Scientist: Which surface of the target, a PAS domain-containing protein, does this 70-residue minibinder cover?

Target sequence: MKDTKLRYGTLLQLVENAQDGIVVAEKEDHDTILIYVNPAFEKLTGYNADEILYQDCRFLQGSDTEPDAVKTIRSAIDTAKPVRTILKNYRKDGTSFWNELSVTPFYDEVDQLTYYIGIQKDVTEEVELKNQLEAAQAKIAELEKQLEAGKV

Starting binder sequence: SGVEQAAREIAELAKDDPDAFQLASAVFLILVARRESGVPPGEPPPEDFEVEASEEMLRAQRELFERQRQ

Co-folded model of the target and the binder:
């Protein structure tokens, strides 16, 4: 027996209790304007919803944000295509974190608007562990070359 | 239906990220609930207001709910 309905309160609770940052935006010409953020996004970024709603979501970028990731996100938004990338973002207090951002476009024919649903995961620990592993692997490869070069 | 087509589109666009599908479909259903409830801008729907969901979205929301209960 199928129950095909979900309560609004349950859906809101799922979004509000999510550990990942969730934003909803709509496209207005060149800007992608935030219309909703969940508590995890506020906690992750240090911004309150009331200070960031109706702003373009690029406010998280800083001088160290990878230009290729920024261009990839912009191109996907301009062409209404999904994108997933990892980029450096900055909290309100100026500290950085690595954001695995997934943006999913959704065209609503009733409103005749494209919404963008952004999911942000803090992957700082994962990125740092990956970098440590890569550094260790590079060191092992260098040491192996030194051992091989020492043979007559 | 419209919900089923939206579910397929969101699933296709998030196929490599099942967490994104779960959360994106929850957001989509919230947007539908706000529209169908007819509440004025800035007012939430009643918490017991119900929206129709595809089987794929229902499964995704159930999985998300179970994960959050841990």
């Amino acid at each position: 027996m199928k129950d095909t309905k979900l309560r609004y309160g349950t859906l809101l609770q799922l979004v509000e209790n999510a550990q990942d940052g969730i934003v909803v935006a709509e496209k207005e010409d060149h800007d992608t304007i935030l219309i909703y953020v969940n508590p995890a996004f506020e906690k992750l970024t240090g911004y309150n919803a009331d200070e960031i709603l109706y702003q373009d979501c690029r406010f998280l970028q800083g001088s160290d944000t990878e230009p290729d990731a920024v261009k990839t996100i912009r191109s996907a938004i301009d062409t209404a295509k999904p994108v997933r990338t990892i980029l450096k973002n900055y909290r309100k207090d100026g500290t950085s974190f690595w954001n695995e951002l997934s943006v999913t476009p959704f065209y609503d024919e009733v409103d005749q608007l494209t919404y963008y649903i952004g999911i942000q995961k803090d992957v700082t620990e994962e990125v740092e562990l990956k970098n440590q592993l890569e550094a260790a692997q590079a060191k092992i490869a260098e040491l192996e070359k030194q051992l091989e070069a020492g043979k007559v | 239906s419209g919900v089923e087509q939206a579910a397929r589109e969101i699933a296709e666009l998030a196929k490599d990220d099942p967490d994104a599908f779960q959360l994106a479909s929850a957001v989509f259903l919230i947007l539908v609930a706000r529209r169908e409830s007819g509440v004025p801008p800035g007012e939430p729907p009643p918490e017991d207001f119900e929206v129709e969901a595809s089987e794929e979205m229902l499964r995704a929301q159930r999985e998300l709910f179970e994960r959050q209960r841990q």

Colleague: It covers a largely hydrophobic face of the target's sheet, along with the N-terminal strand and the helix that follows. All structures and binding outcomes here are computed rather than measured. Each trial makes a substitution in the binder and is compared with the reference, the best design so far.

Scientist: What happens with Gln68 to His, in the binder's third helix?

Colleague: Gln68 rests against target Leu14 and Asn17 and hydrogen-bonds to the Leu14 backbone. The substitution is a predicted loss. Histidine keeps no stable contact, probably because its shorter, stiffer side chain cannot reach where the amide does.

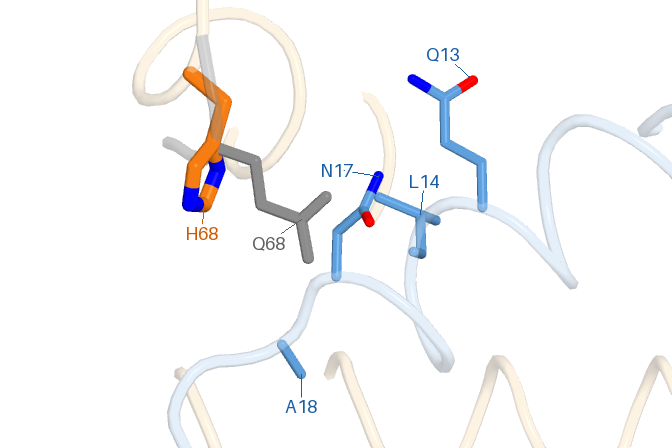
Binder Gln68 to His near target Gln13, Leu14, Asn17 and Ala18, with the old side chain gray, the new one orange and target residues blue. Throughout, dashed lines are the polar contacts of just the one model drawn; a bond that most other predictions lack is treated as absent in the text.

Scientist: And Asp48 to Glu?

Colleague: Asp48, in the loop before the binder's strand, only grazes target Arg7. The predicted loss is large. Glutamate grazes Arg7 too, so local contacts do not explain it, although changes elsewhere include a broken salt bridge between binder Asp17 and target Arg84.

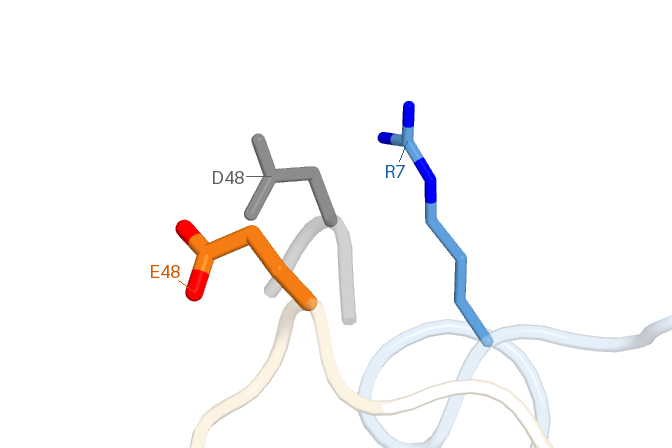
Binder Asp48 to Glu beside target Arg7.

Scientist: What about Gln68 to Ile?

Colleague: This again replaces the glutamine touching target Leu14 and Asn17, and is predicted to be deleterious. Isoleucine still meets Leu14 but gives up Asn17 and the hydrogen bond. Both replacements lack that bond, which suggests the amide matters.

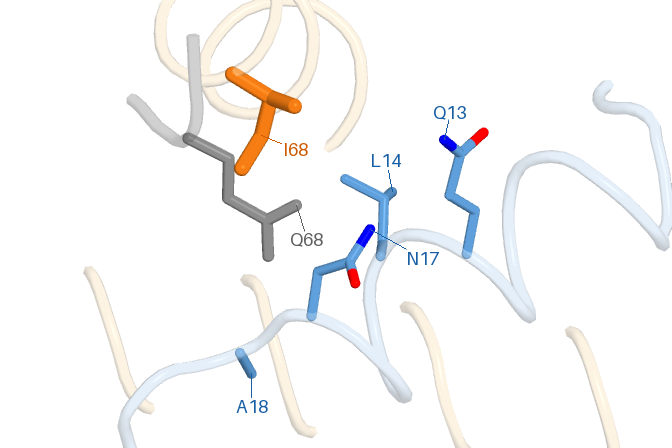
Binder Gln68 to Ile near target Leu14 and Asn17.

Scientist: How does Glu47 to Trp fare?

Colleague: This loop residue lies against target Gly9, and their backbones share a hydrogen bond. The result is a large predicted loss. The variant cannot be placed reliably on the target, so its contacts are unknown. Perhaps the bulky indole disturbs the loop's close approach.

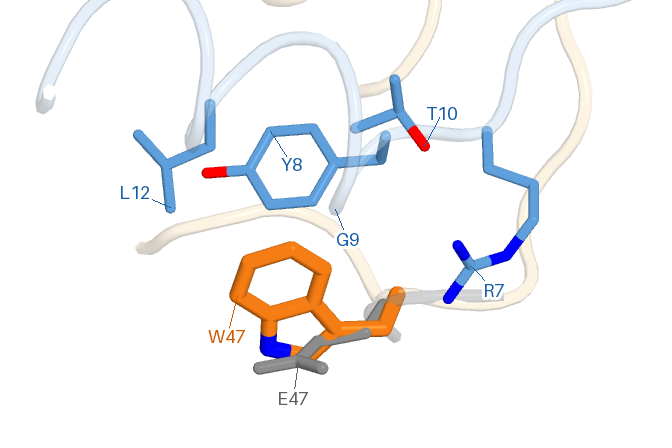
Binder Glu47 to Trp, overlaid on the earlier design's pose, near target Arg7, Tyr8 and Gly9.

Scientist: In the second helix, what does Phe28 to Leu do?

Colleague: Phe28 leans on Phe106 in the target's sheet. Leucine is predicted to be beneficial, and this variant becomes the reference. It keeps that contact, while binder Leu13 gains contacts with target Val83 and Arg84, including a hydrogen bond to the latter. A smaller side chain may let the helices settle better on the sheet.

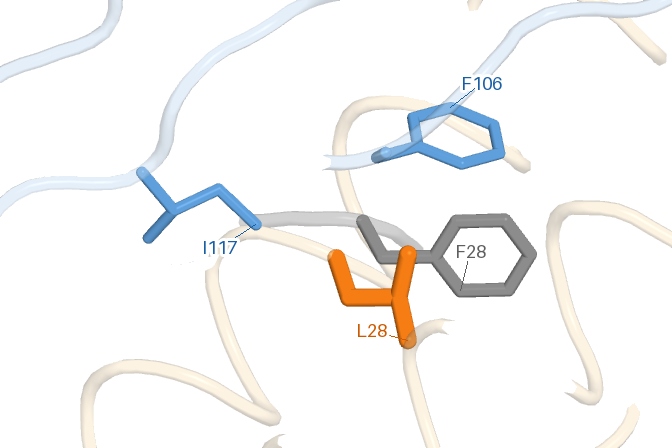
Binder Phe28 to Leu beside target Phe106 and Ile117.

Scientist: And Leu28 to Val at the same position?

Colleague: Leu28 touches target Phe106, and shortening it brings a predicted loss. Valine still reaches Phe106, but binder Leu13, Ala24 and Leu31 lose target Ser102, Ile119 and Ile117, respectively. Branching next to the backbone suits helices less well and may shift this one.

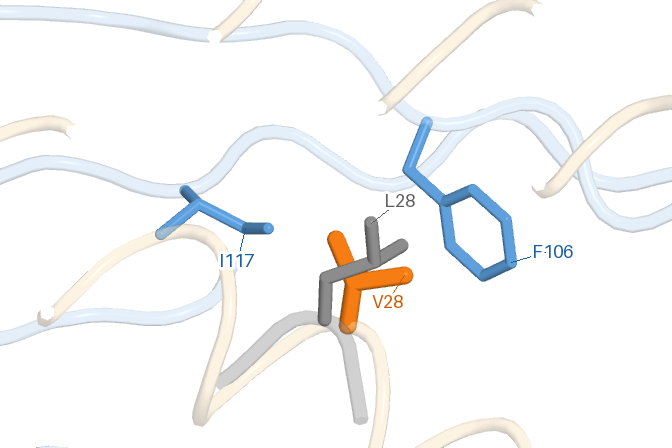
Binder Leu28 to Val beside target Phe106 and Ile117.

Scientist: What about its neighbor, Leu29 to Met?

Colleague: Leu29 sits against Leu11 in the target's helix. Methionine is predicted to be deleterious. It retains that contact, and binder Ala53 gains target Leu6, so the contacts offer no clear cause.

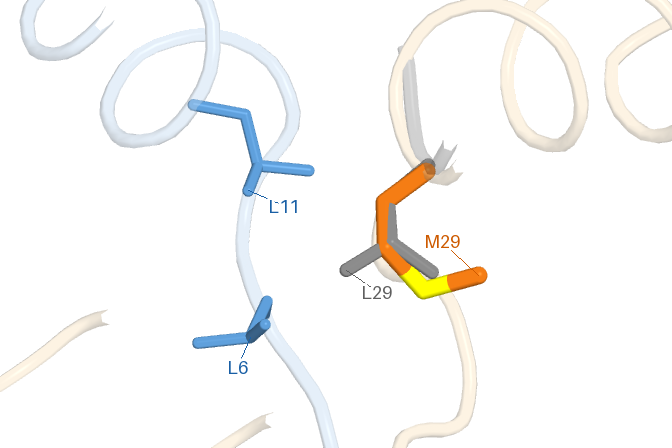
Binder Leu29 to Met near target Leu6 and Leu11.

Scientist: And Ile30 to Met?

Colleague: Ile30, also in the second helix, meets target Tyr8, Leu11 and Val15. This is a predicted gain, carried into the reference alongside Leu28. Methionine keeps those partners and adds target Leu12, while binder Asp16 forms a salt bridge with target Arg84. The longer, flexible chain probably fills this hydrophobic patch more completely.

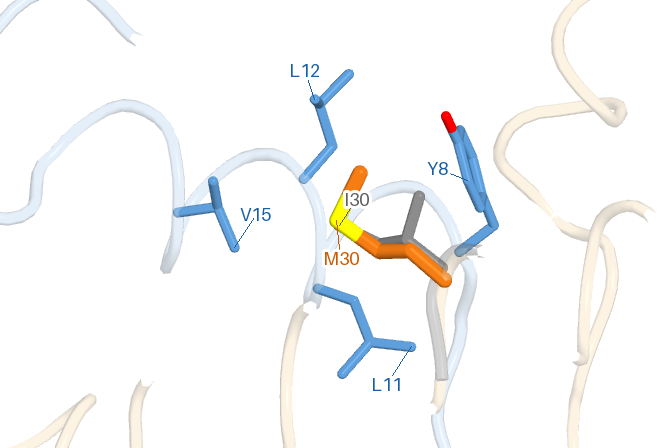
Binder Ile30 to Met among target Tyr8, Leu11, Leu12 and Val15.

Scientist: What comes of Gln22 to Ala?

Colleague: Gln22, early in the second helix, has no lasting contact with the target. Alanine is predicted to be beneficial and joins the reference. It only brushes target Leu14, but contacts shift elsewhere. Binder Ala33 meets target Tyr8, binder Glu47 gains a backbone hydrogen bond to that tyrosine, and binder Phe65 reaches target Gln13. Meanwhile, binder Asp17 loses its salt bridge to target Arg84, and binder Leu23 leaves target Asp20 and Ile119. Small, helix-favoring alanine may allow a closer fit around the target's helix.

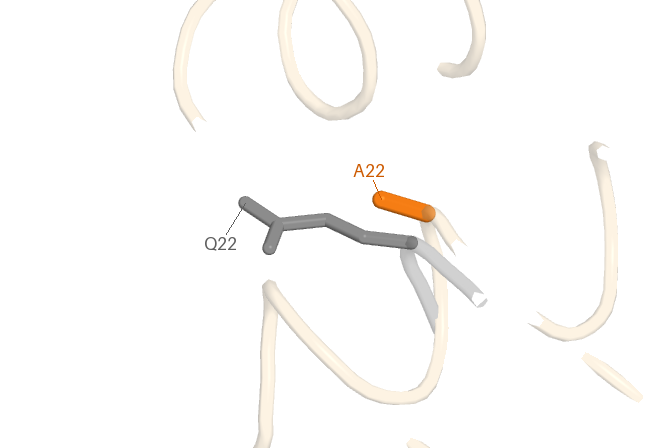
Binder Gln22 to Ala, with no target residue close enough to be drawn.

Scientist: In the binder's strand, what about Val51 to Ile?

Colleague: Val51 pairs with target Leu6 through a backbone hydrogen bond. The substitution is predicted to be neutral, so the reference stays. The bond persists, plausibly because both side chains suit a strand.

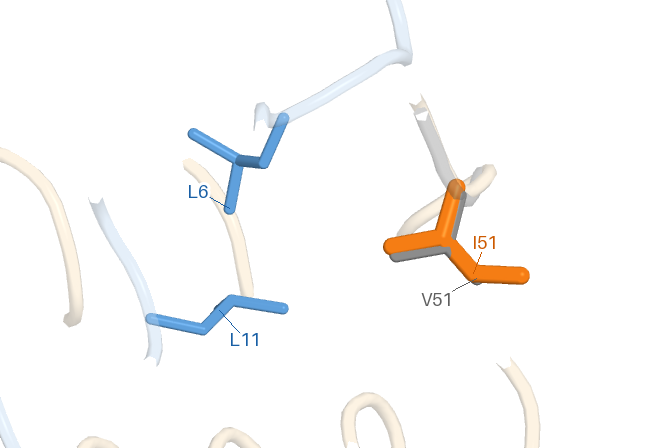
Binder Val51 to Ile near target Leu6 and Leu11.

Scientist: And Ala53 to Phe, just past that strand?

Colleague: The Ala53 backbone hydrogen-bonds to that of target Thr4. Phenylalanine gives a predicted loss. Its ring reaches target Leu6 and Leu11, but the backbone bond disappears, binder Glu52 lets go of Thr4, and binder Leu29 loses Leu11. The added bulk seems to pry apart the end of the strand pairing.

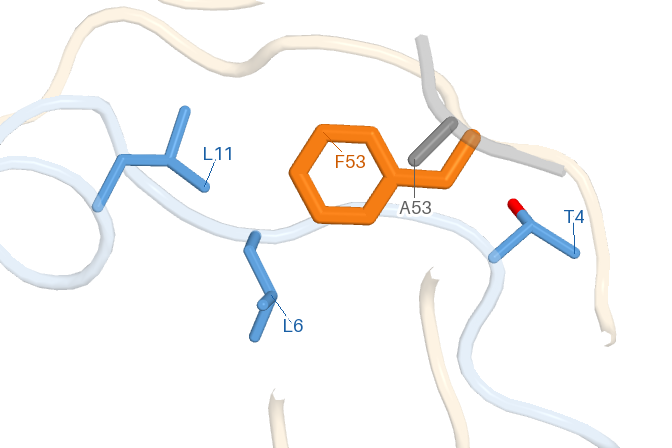
Binder Ala53 to Phe near target Thr4, Leu6 and Leu11.

Scientist: How about Arg35 to Val?

Colleague: From the second helix, Arg35 forms a salt bridge with target Asp108 and touches target Val110. There is no clear predicted gain or loss, and arginine stays. Valine keeps only the Val110 contact, while binder Glu50 and Ala53 gain target Leu6. The salt bridge appears dispensable, or its loss is offset.

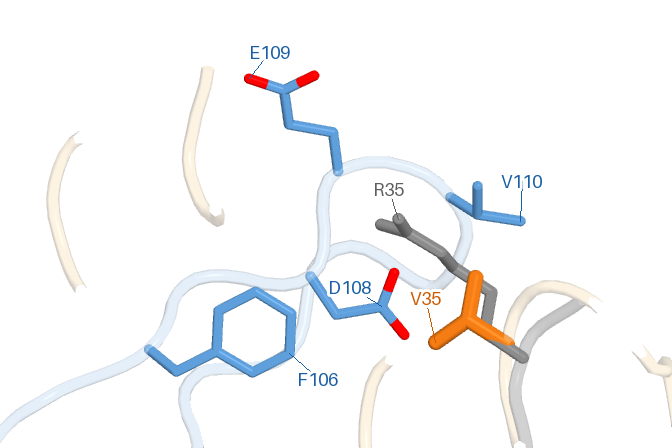
Binder Arg35 to Val near target Asp108 and Val110.

Scientist: In the first helix, what does Val3 to Ile do?

Colleague: Val3 contacts target Phe106. Isoleucine is predicted to be neutral and is not kept. It meets the same ring, so the extra carbon apparently adds little.

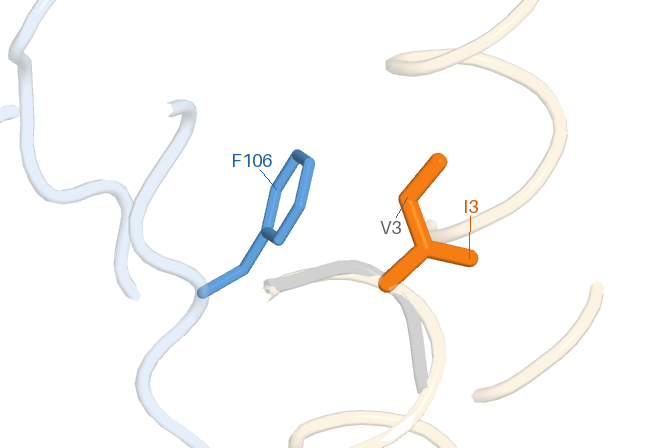
Binder Val3 to Ile beside target Phe106.

Scientist: And Glu9 to Asp, further along that helix?

Colleague: Glu9 rests on Pro82 in a target loop. The predicted effect is neutral, leaving the reference unchanged. Aspartate still reaches Pro82, though binder Leu28 loses target Ile117. This contact seems to tolerate a shorter acid.

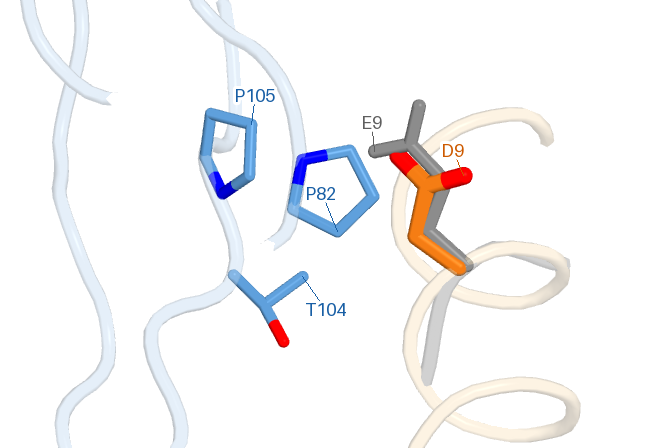
Binder Glu9 to Asp near target Pro82, Thr104 and Pro105.

Scientist: What happens with Leu58 to Phe?

Colleague: Leu58, in the third helix, covers target Thr4 and Leu6. This trial is predicted to be neutral, and leucine remains. The ring covers the same residues, suggesting there is room for it but little to gain.

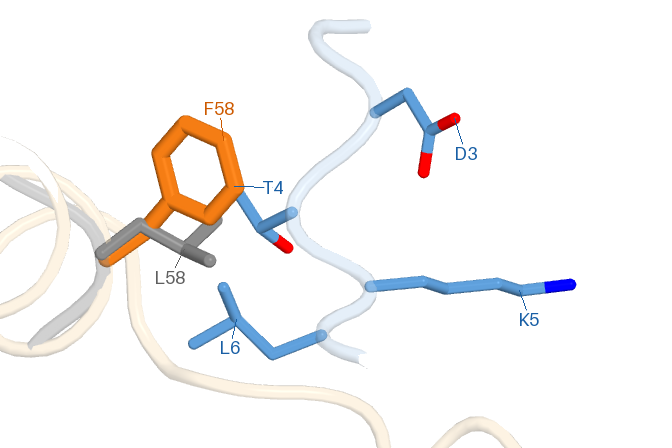
Binder Leu58 to Phe near target Thr4 and Leu6.

Scientist: And Leu64 to Val?

Colleague: Leu64 touches target Leu14 from the same helix. Valine is predicted to be neutral and is not adopted. It keeps that contact, so the full length of leucine may be unnecessary.

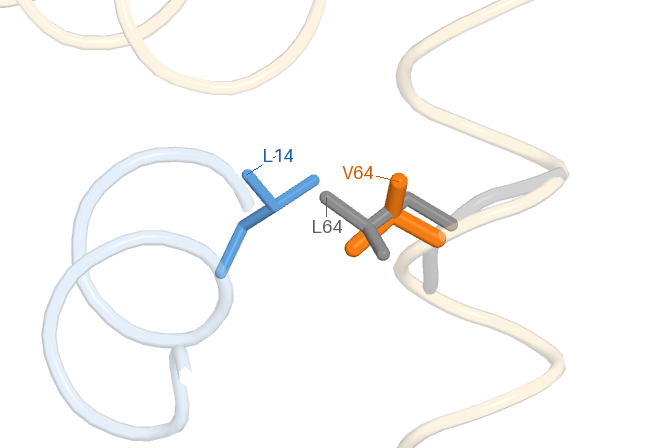
Binder Leu64 to Val beside target Leu14.

Scientist: What about Pro45 to Asp?

Colleague: This loop proline lies against target Tyr8. Replacing it is a predicted loss. Aspartate touches and hydrogen-bonds to Tyr8, and binder Asp48 gains a salt bridge to target Arg7. However, binder Ala33 loses Tyr8, and binder Glu47 loses both its backbone bond to Tyr8 and its packing against target Gly9. Proline's rigidity may hold a loop shape worth more than the new polar contacts.

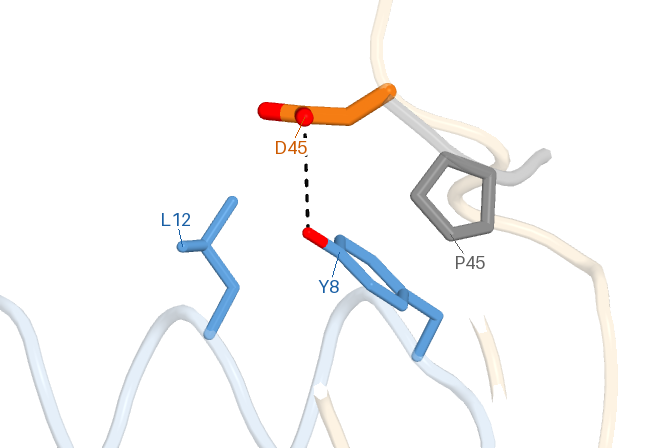
Binder Pro45 to Asp near target Tyr8 and Leu12, with the old binder overlaid on the new pose.

Scientist: How does Leu28 to Ile fare?

Colleague: In the current reference, Leu28 contacts target Phe106 and Ile117. Isoleucine is predicted to be deleterious. It keeps both, but binder Leu31 loses Ile117 and binder Phe65 loses target Gln13. Valine also costs Leu31 that contact, which points to branching near the backbone as a shared problem.

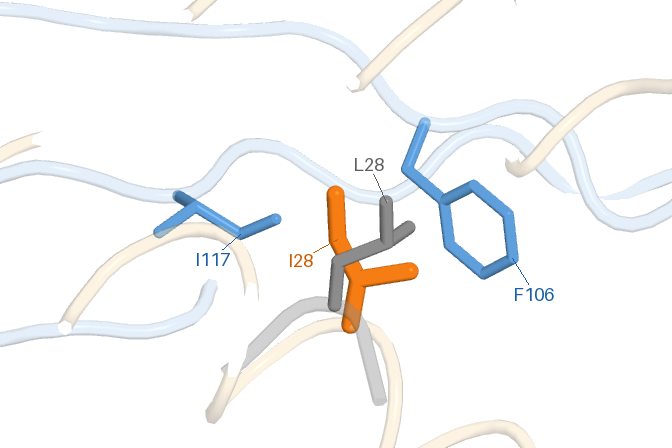
Binder Leu28 to Ile beside target Phe106 and Ile117.

Scientist: Which design ranks best overall?

Colleague: The one combining Phe28 to Leu, Ile30 to Met and Gln22 to Ala. It shows a large predicted gain over the start, with a confidently modelled interface.

Final binder sequence: SGVEQAAREIAELAKDDPDAFALASAVLLMLVARRESGVPPGEPPPEDFEVEASEEMLRAQRELFERQRQ

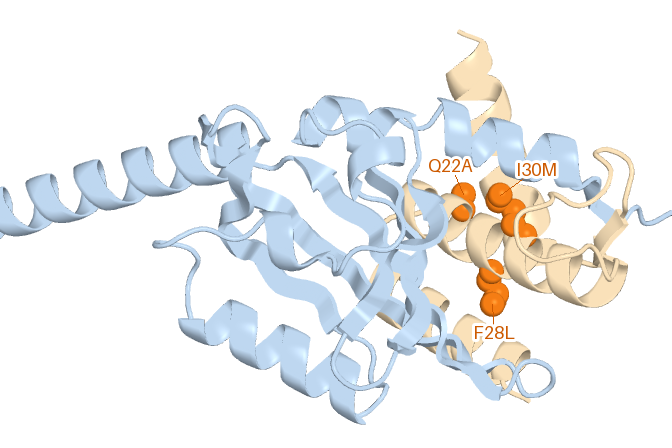
The final complex, with the target pale blue, the binder pale orange and side chains that differ from the start as orange spheres.

Scientist: So what does this target want from a binder?

Colleague: The predictions favor well-fitted nonpolar side chains on the binder's second helix: leucine at 28 against target Phe106 and Ile117, leucine at 29 against target Leu11, methionine at 30 reaching target Leu12, and a small alanine at 22. They also favor backbone pairing with the target's N-terminal segment, flanked by binder Pro45 and Ala53, and a glutamine at binder position 68 that hydrogen-bonds to the backbone of target Leu14.

Binder positions 3, 9, 35, 51, 58 and 64 tolerate the substitutions tried, without predicted benefit. The predictions disfavor phenylalanine, valine or isoleucine at 28, methionine at 29, aspartate at 45, bulky aromatics at 47 or 53, histidine or isoleucine at 68, and even the conservative glutamate at 48. In these models, new side-chain contacts do not appear to repay the loss of backbone pairing.